Engineer: The target is a DUF427 domain-containing protein from Nonomuraea terrae.

Target sequence: MKAVAGETVVAEAANEAVVMMEGNVYFPPDSVVAGVLRDSATPYTCPWKGRAQYHDVLVGETVLNDGAWSYPDVNKSAAARVGRDFSGYVAFDGRQVRIEV

Starting minibinder: GKEELIEKLVEIFEEKFEEYARLYKKGSARKYQKFQHLLYSLMFDVFEEFGIRNFAVVEKVFQSFLEDARKKKGENAIEEFKSKLAEIFSELQ

A model of the two together, with the target as the first chain:
Amino acid sequence: MKAVAGETVVAEAANEAVVMMEGNVYFPPDSVVAGVLRDSATPYTCPWKGRAQYHDVLVGETVLNDGAWSYPDVNKSAAARVGRDFSGYVAFDGRQVRIEV
Amino acid sequence: GKEELIEKLVEIFEEKFEEYARLYKKGSARKYQKFQHLLYSLMFDVFEEFGIRNFAVVEKVFQSFLEDARKKKGENAIEEFKSKLAEIFSELQ
């Protein structure tokens, strides 16, 4: 799977390496292109996954505000529910970043 | 039974799909994703009420919810969602 902003691939992983949750594709942190994420101050805590970290997606001179998010410290119950620890995995806003299989 | 489960899930969809569609179209990423996470939590609570803890089933239903809400079909979106649920749950016999 690839996450693509415009013509730029910002993450790429094998299909079995991603996690599908709540209609979003979560990419392993090491599959995200270095330098494309900048932490955002946007606050959110998910009732079951835990505290979210929103990220801006930086593609050349373009900034996709809050175009991505991750859960740096996934609740143990959430990891058990999904069957794997997805701490640090990155999901992308599908309106700003498209997923290609 | 599964009919009652479907009714509760459809009730959530009826109450929430238009606001979700509006936020998806015009809202910030944070706003529509925050609302999307809320919707997932409400639906998961219903699944737990009926003893269903299979993550793959919950995710399949939730994906159907989002697809139908994003299409902006009004009353047709509700009927389409109900029909998809009936099909999904018929496969769990």
């Amino acid at each position: 799977m690839k996450a693509v902003a415009g013509e730029t691939v910002v993450a790429e992983a094998a299909n079995e390496a991603v996690v599908m949750m709540e209609g979003n594709v979560y990419f392993p942190p090491d599959s995200v292109v270095a330098g494309v994420l900048r932490d955002s101050a946007t606050p959110y805590t998910c009732p079951w996954k835990g505290r979210a970290q929103y990220h801006d997606v930086l593609v050349g001179e373009t900034v996709l505000n809050d175009g991505a998010w991750s859960y740096p410290d996934v609740n143990k119950s959430a990891a058990a529910r999904v069957g794997r620890d997805f701490s640090g995995y990155v999901a992308f806003d599908g309106r700003q970043v498209r997923i290609e299989v | 039974g599964k009919e009652e489960l479907i009714e509760k899930l459809v009730e959530i969809f009826e109450e929430k799909f238009e606001e979700y569609a509006r936020l998806y179209k015009k809202g910030s990423a944070r706003k529509y994703q925050k609302f999307q996470h809320l919707l997932y939590s409400l639906m998961f609570d219903v699944f737990e009420e009926f003893g269903i803890r299979n993550f793959a089933v919950v995710e399949k239903v939730f994906q159907s919810f989002l697809e139908d809400a994003r299409k902006k079909k009004g009353e047709n979106a509700i009927e389409e969602f109900k029909s998809k649920l009936a099909e999904i749950f018929s496969e769990l016999q």

Analyst: Every structure and binding outcome here is a prediction from modelling, not a measurement.

Engineer: What does E59Q do in the binder's third helix?

Analyst: Glu59 rests against the target's Met21 and hydrogen-bonds to the backbone of its Glu22 and Gly23. With glutamine, predicted affinity decreases, and the binder cannot be placed reliably. Backbone NH groups pair well with a carboxylate, so a neutral amide may be a weaker anchor.

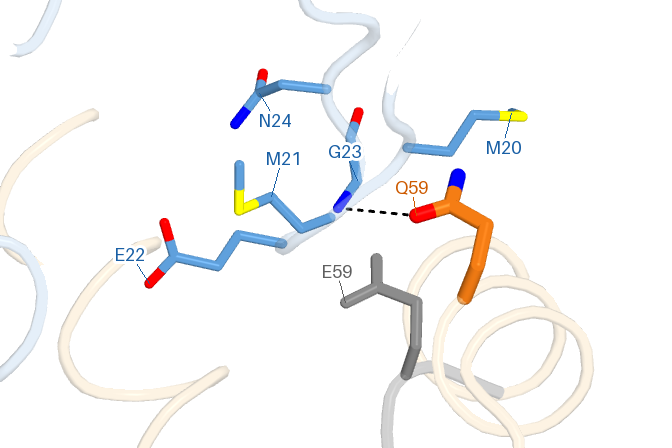
E59Q near target Met21, Glu22 and Gly23, with the old side chain gray, the new one orange and target residues blue. Throughout, dashed lines are the polar contacts of just the one model drawn; a bond that most other predictions lack is treated as absent in the text.

Engineer: Back on the starting design, what about L23A/Y40H?

Analyst: Leu23, in the first helix, grazes target Arg95, while Tyr40, in the second, lies against target Glu22 and Trp48. Predicted binding is about the same. Ala23 still grazes Arg95, and His40 keeps only Glu22. Hydrogen bonds shift elsewhere, so gains and losses may cancel. Neither edit is kept.

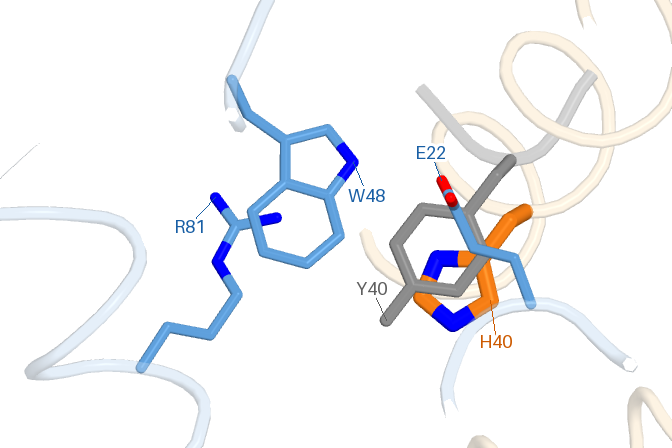
Y40H with target Glu22, Trp48 and Arg81.

Engineer: And G27K, in the loop between those helices?

Analyst: Gly27 hydrogen-bonds through its backbone to target Arg95. The predicted effect is negative, with no dependable binding arrangement. Lysine may strain a turn that suits glycine, or bring an unwelcome positive charge near the arginine.

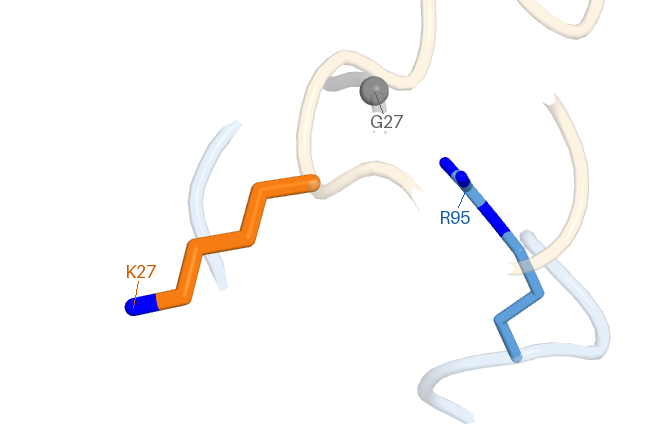
G27K beside target Arg95.

Engineer: How does Y32H/Q33I fare in the second helix?

Analyst: Tyr32 leans on target Asp93 and Arg95, hydrogen-bonding to the aspartate. Gln33 hydrogen-bonds to target Asn24 and touches Trp69. The modelled interface deteriorates, and its geometry becomes uncertain. Histidine has less reach than tyrosine, and isoleucine has no side-chain hydrogen bonds to offer, so either could be responsible.

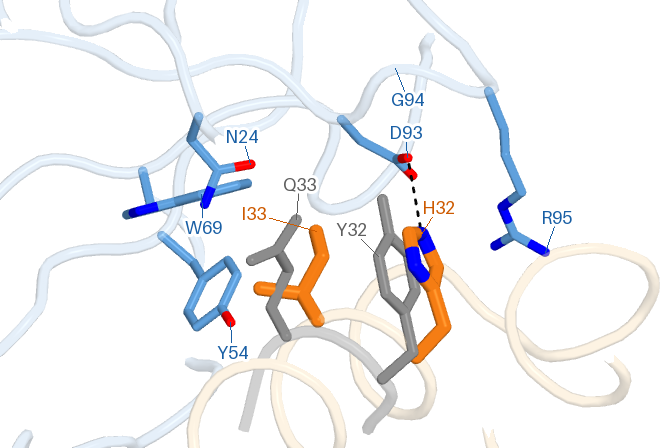
Y32H/Q33I among target Asn24, Trp69, Asp93 and Arg95.

Engineer: What about Q33L/F62M?

Analyst: This replaces the same glutamine along with Phe62, which sits against target Glu22 from the third helix. It is a poorer predicted binder, again without a trustworthy placement. Losing the amide that meets target Asn24 is a plausible cause, though the loss of the Phe62 ring could contribute.

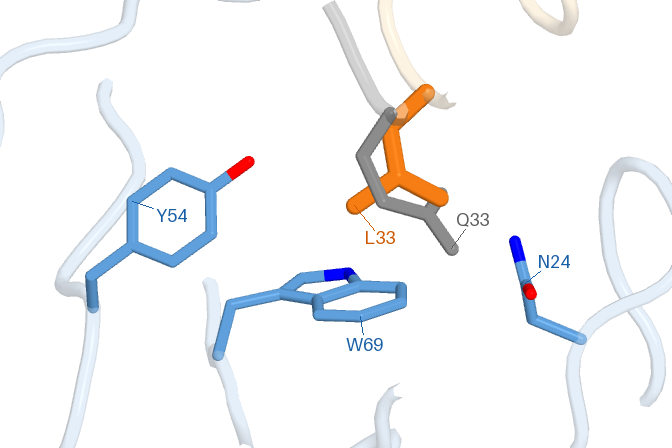
Q33L with target Asn24, Tyr54 and Trp69.

Engineer: What happens with R30W/K34R?

Analyst: In the second helix, Arg30 contacts target Thr42, and Lys34 contacts target Tyr44. Predicted affinity is essentially unchanged. Trp30 reaches both Thr42 and Tyr54 on the target, and Arg34 stays against Tyr44. This patch seems to tolerate other large side chains, but the starting design remains the best design so far.

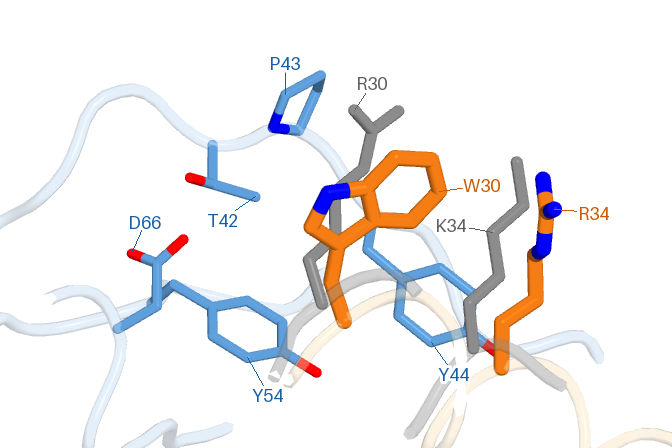
R30W/K34R near target Thr42, Tyr44 and Tyr54.

Engineer: Y40F removes the hydroxyl from the ring lying against target Glu22 and Trp48. What follows?

Analyst: The modelled interface improves greatly, making this the best design so far. Phe40 keeps Glu22, though not Trp48. The binder's His37 gains contact with target Glu22 and a hydrogen bond to Tyr44, and its Phe55 reaches Trp48. A nonpolar ring probably costs less to bury here, which would also fit the lack of gain in the design with polar histidine.

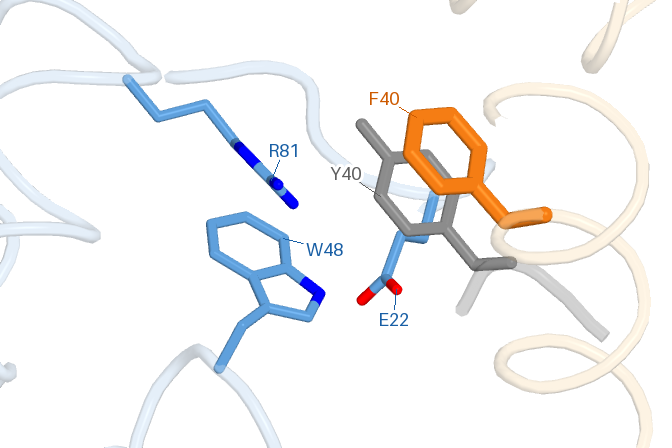
Y40F beside target Glu22, Trp48 and Arg81.

Engineer: With Phe40 in place, what does Q33H do?

Analyst: Gln33 still meets target Asn24 and Trp69. The edit is computed to be strongly unfavorable. His33 hydrogen-bonds to target Tyr54 and Trp69 in place of Asn24, and the binder's Ala29 loses target Asp93. With the isoleucine and leucine designs, this suggests that glutamine's particular reach and flexibility matter, beyond polarity alone.

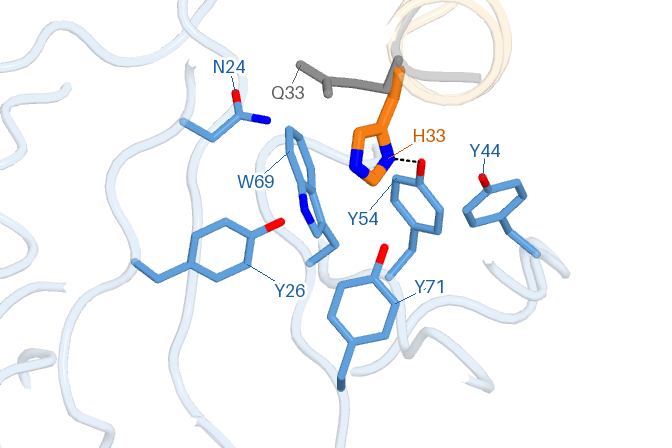
Q33H among target Asn24, Tyr54 and Trp69.

Engineer: How about Y32S/L66V?

Analyst: Tyr32 engages target Asp93 and Arg95, whereas Leu66, in the third helix, only brushes target Glu22 and Gly23. Predicted affinity decreases sharply. Ser32 loses Asp93 and scarcely reaches Arg95, while Val66 stays marginal. The missing tyrosine is the likelier cause, since serine's hydroxyl sits too near the backbone to replace it, but the edits are not separated.

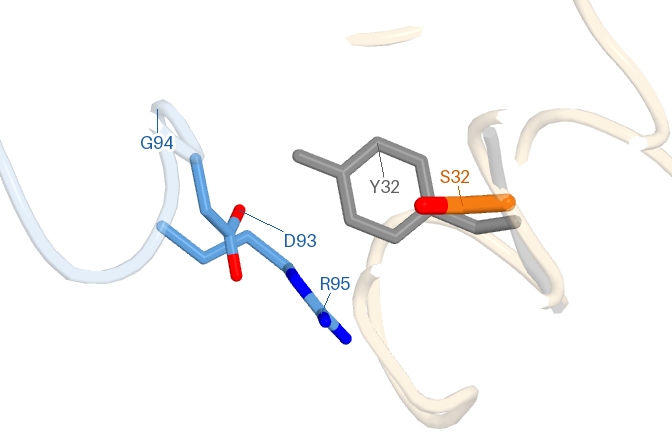
Y32S near target Asp93, Gly94 and Arg95.

Engineer: And R30V/Q63L?

Analyst: In the best design so far, Arg30 spans target Thr42, Tyr44 and Tyr54 and hydrogen-bonds to the Pro43 backbone. Gln63, in the third helix, skims target Met20. The predicted effect is negative. Val30 keeps only Thr42 and Tyr54, and Leu63 settles against target Gly23. Tryptophan was tolerated at position 30, so lost bulk may matter more than lost charge, although Leu63 could also be at fault.

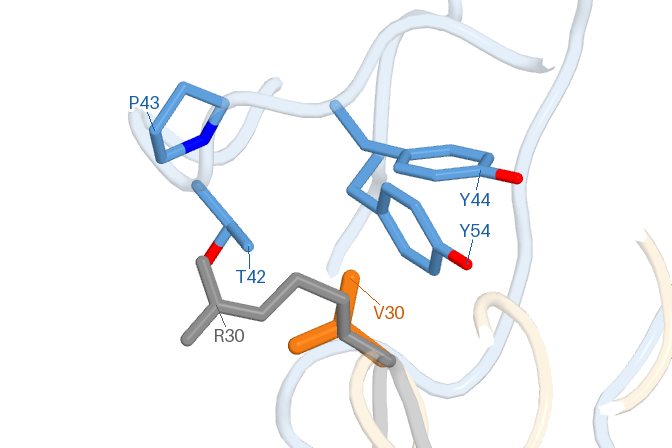
R30V with target Thr42, Pro43, Tyr44 and Tyr54.

Engineer: What comes of S41L/Q63S?

Analyst: Ser41, in the second helix, has no lasting target contact, and Gln63 has only that faint one with target Met20. This is a better predicted binder, and both edits carry forward. Leu41 nestles against target Pro47 and Trp48, the binder's Phe40 regains Trp48, and Ser63 just brushes target Gly23. Covering those nonpolar rings with leucine is a plausible explanation, though Q63S may contribute.

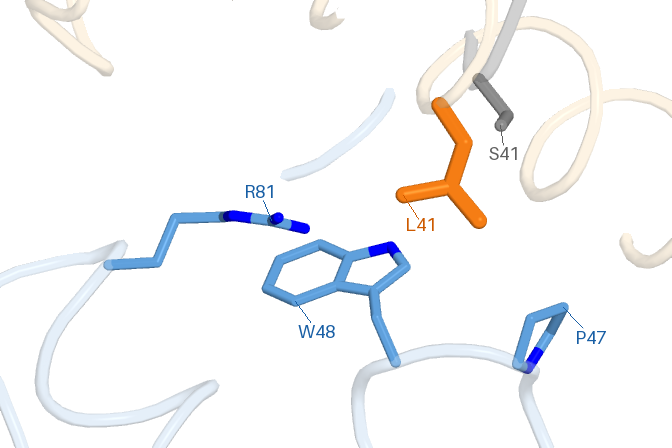
S41L beside target Pro47, Trp48 and Arg81.

Engineer: From there, what does Y24Q/R30M do?

Analyst: Tyr24, in the first helix, lies along target Arg95 and hydrogen-bonds to it through the binder's backbone. Arg30 holds the patch around target Pro43. The modelled interface deteriorates markedly. Gln24 hardly meets Arg95, and Met30 keeps the nearby contacts but lacks the hydrogen bond to Pro43. The binder's Tyr32 also loses target Asp93, and Gln33 its bond to Asn24. Either edit may unsettle this end of the interface.

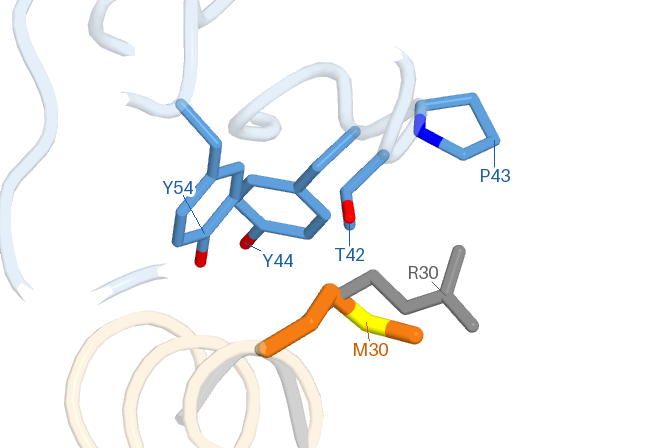
R30M with target Thr42, Pro43, Tyr44 and Tyr54.

Engineer: What about reversing a charge with E59K?

Analyst: Glu59 now sits against target Met20, Met21 and Glu22, still hydrogen-bonding to the backbone of Glu22 and Gly23. Lysine gives a much poorer predicted binder with no credible docking geometry. It cannot accept hydrogen bonds from backbone NH groups. Since glutamine was also unfavorable, the loop appears to prefer a carboxylate, despite having a glutamate of its own.

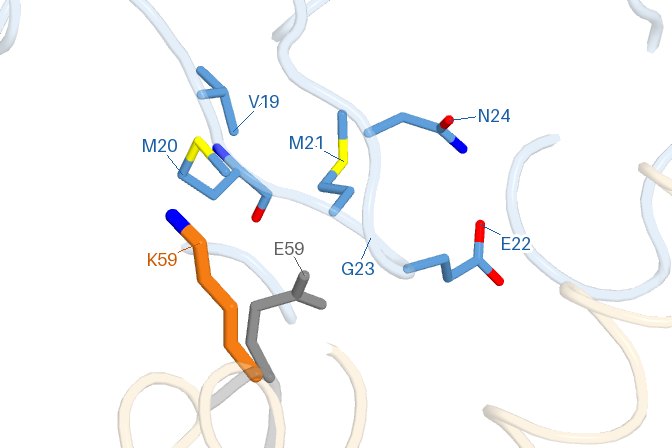
E59K, laid onto the earlier design's pose, near target Met20, Met21, Glu22 and Gly23.

Engineer: How does K34I/L41T compare?

Analyst: Lys34 touches target Tyr44, and Leu41 covers target Pro47 and Trp48. The pair is computed to be unfavorable. Ile34 keeps Tyr44, but Thr41 makes no persistent contact, and the binder's His37 swings from target Glu22 and Tyr44 toward Pro47 and Trp48. That fits a need for a larger nonpolar side chain at position 41, without ruling out a cost from Ile34.

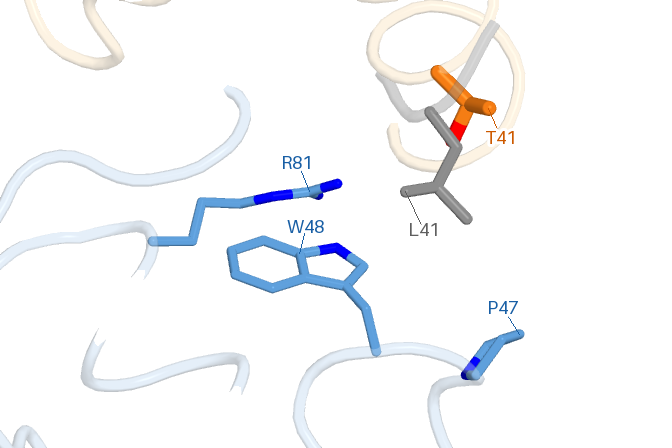
L41T near target Pro47, Trp48 and Arg81.

Engineer: And H37A/F44L, both in the second helix?

Analyst: His37 hydrogen-bonds to target Glu22 and Tyr44 and touches Cys46, while Phe44 rests on target Arg81. Predicted affinity increases, so this becomes the best design so far. Ala37 contacts target Pro47, Leu44 keeps Arg81, and the binder's Arg30 adds contact with target Pro43. Histidine's hydrogen bonds may not have repaid the cost of burying it, or smaller side chains may let the helix seat more comfortably. Neither edit can be credited alone.

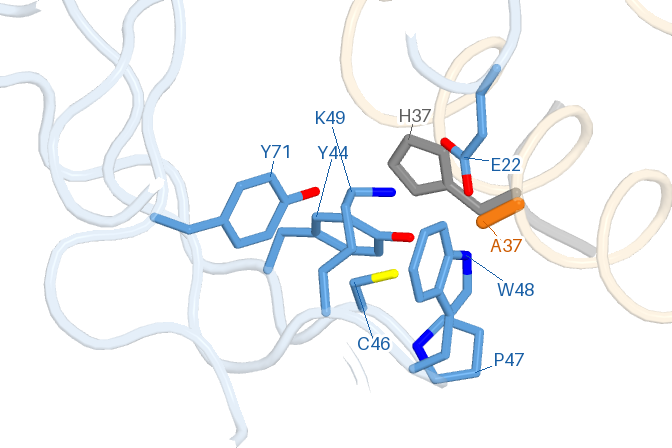
H37A among target Glu22, Tyr44, Cys46 and Pro47.

Engineer: What does F55Y do to that design?

Analyst: Phe55, in the third helix, fits among target Met21, Trp48, Arg81 and Val82. The predicted effect is neutral, so phenylalanine stays. Tyr55 hydrogen-bonds to the target's Met20 backbone and keeps Arg81 and Val82, but gives up Met21 and Trp48. The polar gain seems to offset the nonpolar loss.

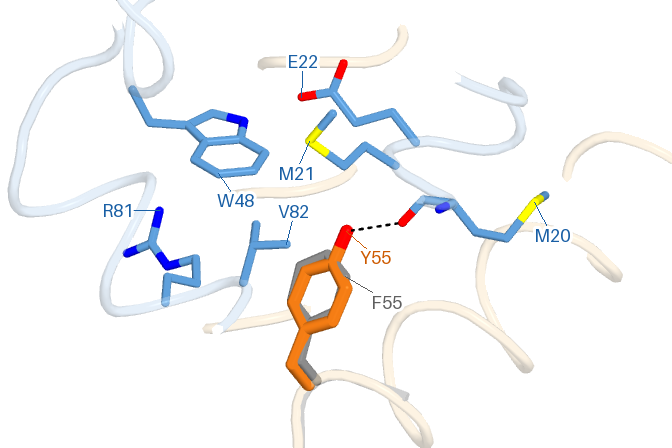
F55Y with target Met20, Met21, Trp48, Arg81 and Val82.

Engineer: And the combination Q36S/F55Y?

Analyst: Gln36, in the second helix, hydrogen-bonds to the backbone of target Glu22, and Phe55 starts in the same nonpolar site. The modelled interface is about as good as before, and neither edit is retained. Ser36 makes its own hydrogen bond to Glu22, while Tyr55 behaves as it does alone. Position 36 apparently accepts a shorter polar residue.

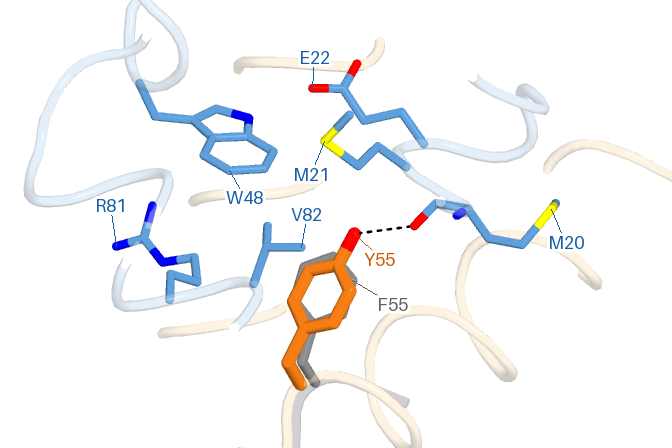
F55Y in the Q36S/F55Y design, near target Met20, Arg81 and Val82.

Engineer: What about Y24G, where the ring and backbone both meet target Arg95?

Analyst: The predicted effect is strongly negative. Gly24 retains only a glancing contact with Arg95, and the binder's Tyr32 loses target Asp93, just as in the design with Gln24. This single edit suggests that the ring both supports the arginine and helps position Tyr32. Glycine may also loosen the helix.

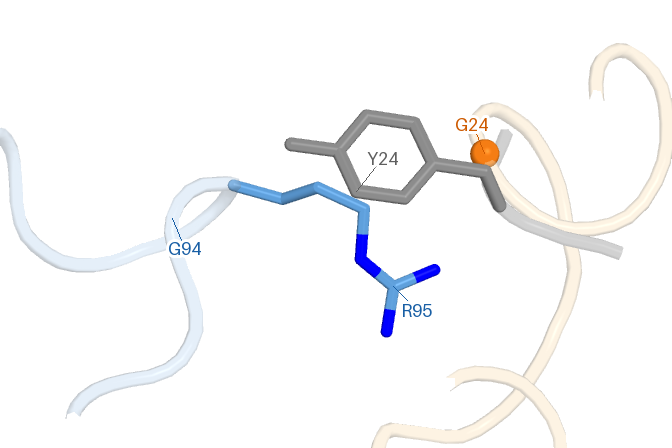
Y24G beside target Gly94 and Arg95.

Engineer: How does G1S/A29I fare?

Analyst: Gly1, at the binder's N-terminus, makes no regular target contact. Ala29, in the second helix, sits just within reach of target Tyr54, Asp66, Trp69, Asp93 and Arg95. Predicted affinity decreases. Ser1 remains uninvolved, while Ile29 presses against all of these but Arg95. Farther along, the binder's Leu41 loses target Pro47, and Phe55 loses Trp48. The added bulk may tilt the binder away from those contacts, though G1S is not tested separately.

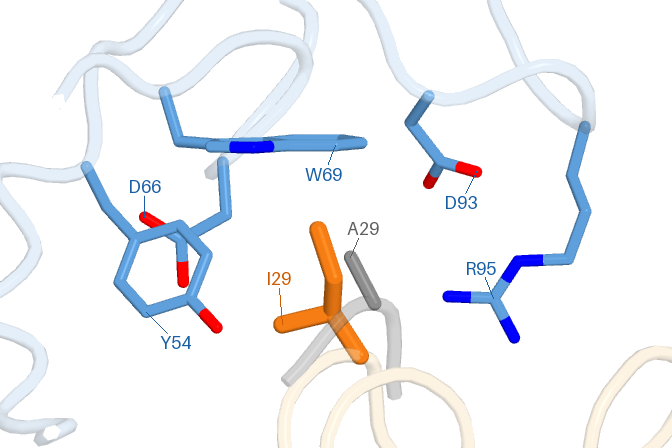
A29I among target Tyr54, Asp66, Trp69, Asp93 and Arg95.

Engineer: Which design is best overall?

Analyst: It is the one carrying H37A/Y40F/S41L/F44L/Q63S, a far better predicted binder than the start, with a confidently modelled interface.

Final sequence: GKEELIEKLVEIFEEKFEEYARLYKKGSARKYQKFQALLFLLMLDVFEEFGIRNFAVVEKVFSSFLEDARKKKGENAIEEFKSKLAEIFSELQ

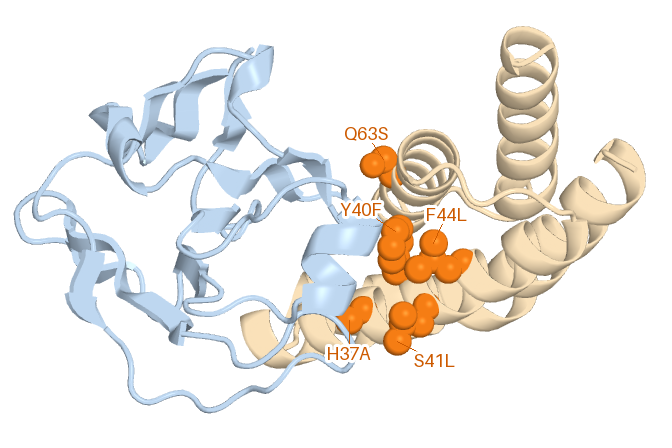
The final complex, with the target pale blue, the binder pale orange and side chains that differ from the start as orange spheres.

Engineer: So what does this target want from a binder?

Analyst: The predictions favor a nonpolar center with well-placed polar anchors around it. The binder's Phe40, Leu41 and Phe55 gather around target Trp48, with Ala37 and Leu38 against Pro47 and Leu44 against Arg81. Phenylalanine at position 40 is the clearest gain, whereas the gains with Leu41, Ala37 and Leu44 come from paired edits.

For the anchors, they favor the binder's Glu59 at the backbone of target Glu22 and Gly23, and its Gln33 by target Asn24 and Trp69. Around target Asp93 and Arg95, they favor binder tyrosines at positions 24 and 32 and glycine at 27. Binder position 30 seems to suit a large side chain and position 29 a small one, while 36 tolerates serine and 55 tolerates tyrosine.

The predictions argue against neutralizing or reversing the binder's Glu59, replacing Gln33, shrinking either anchoring tyrosine, or putting polar side chains at positions 40 and 41. Added contacts or hydrogen bonds do not by themselves make a better predicted binder, especially when established ones are lost along the way.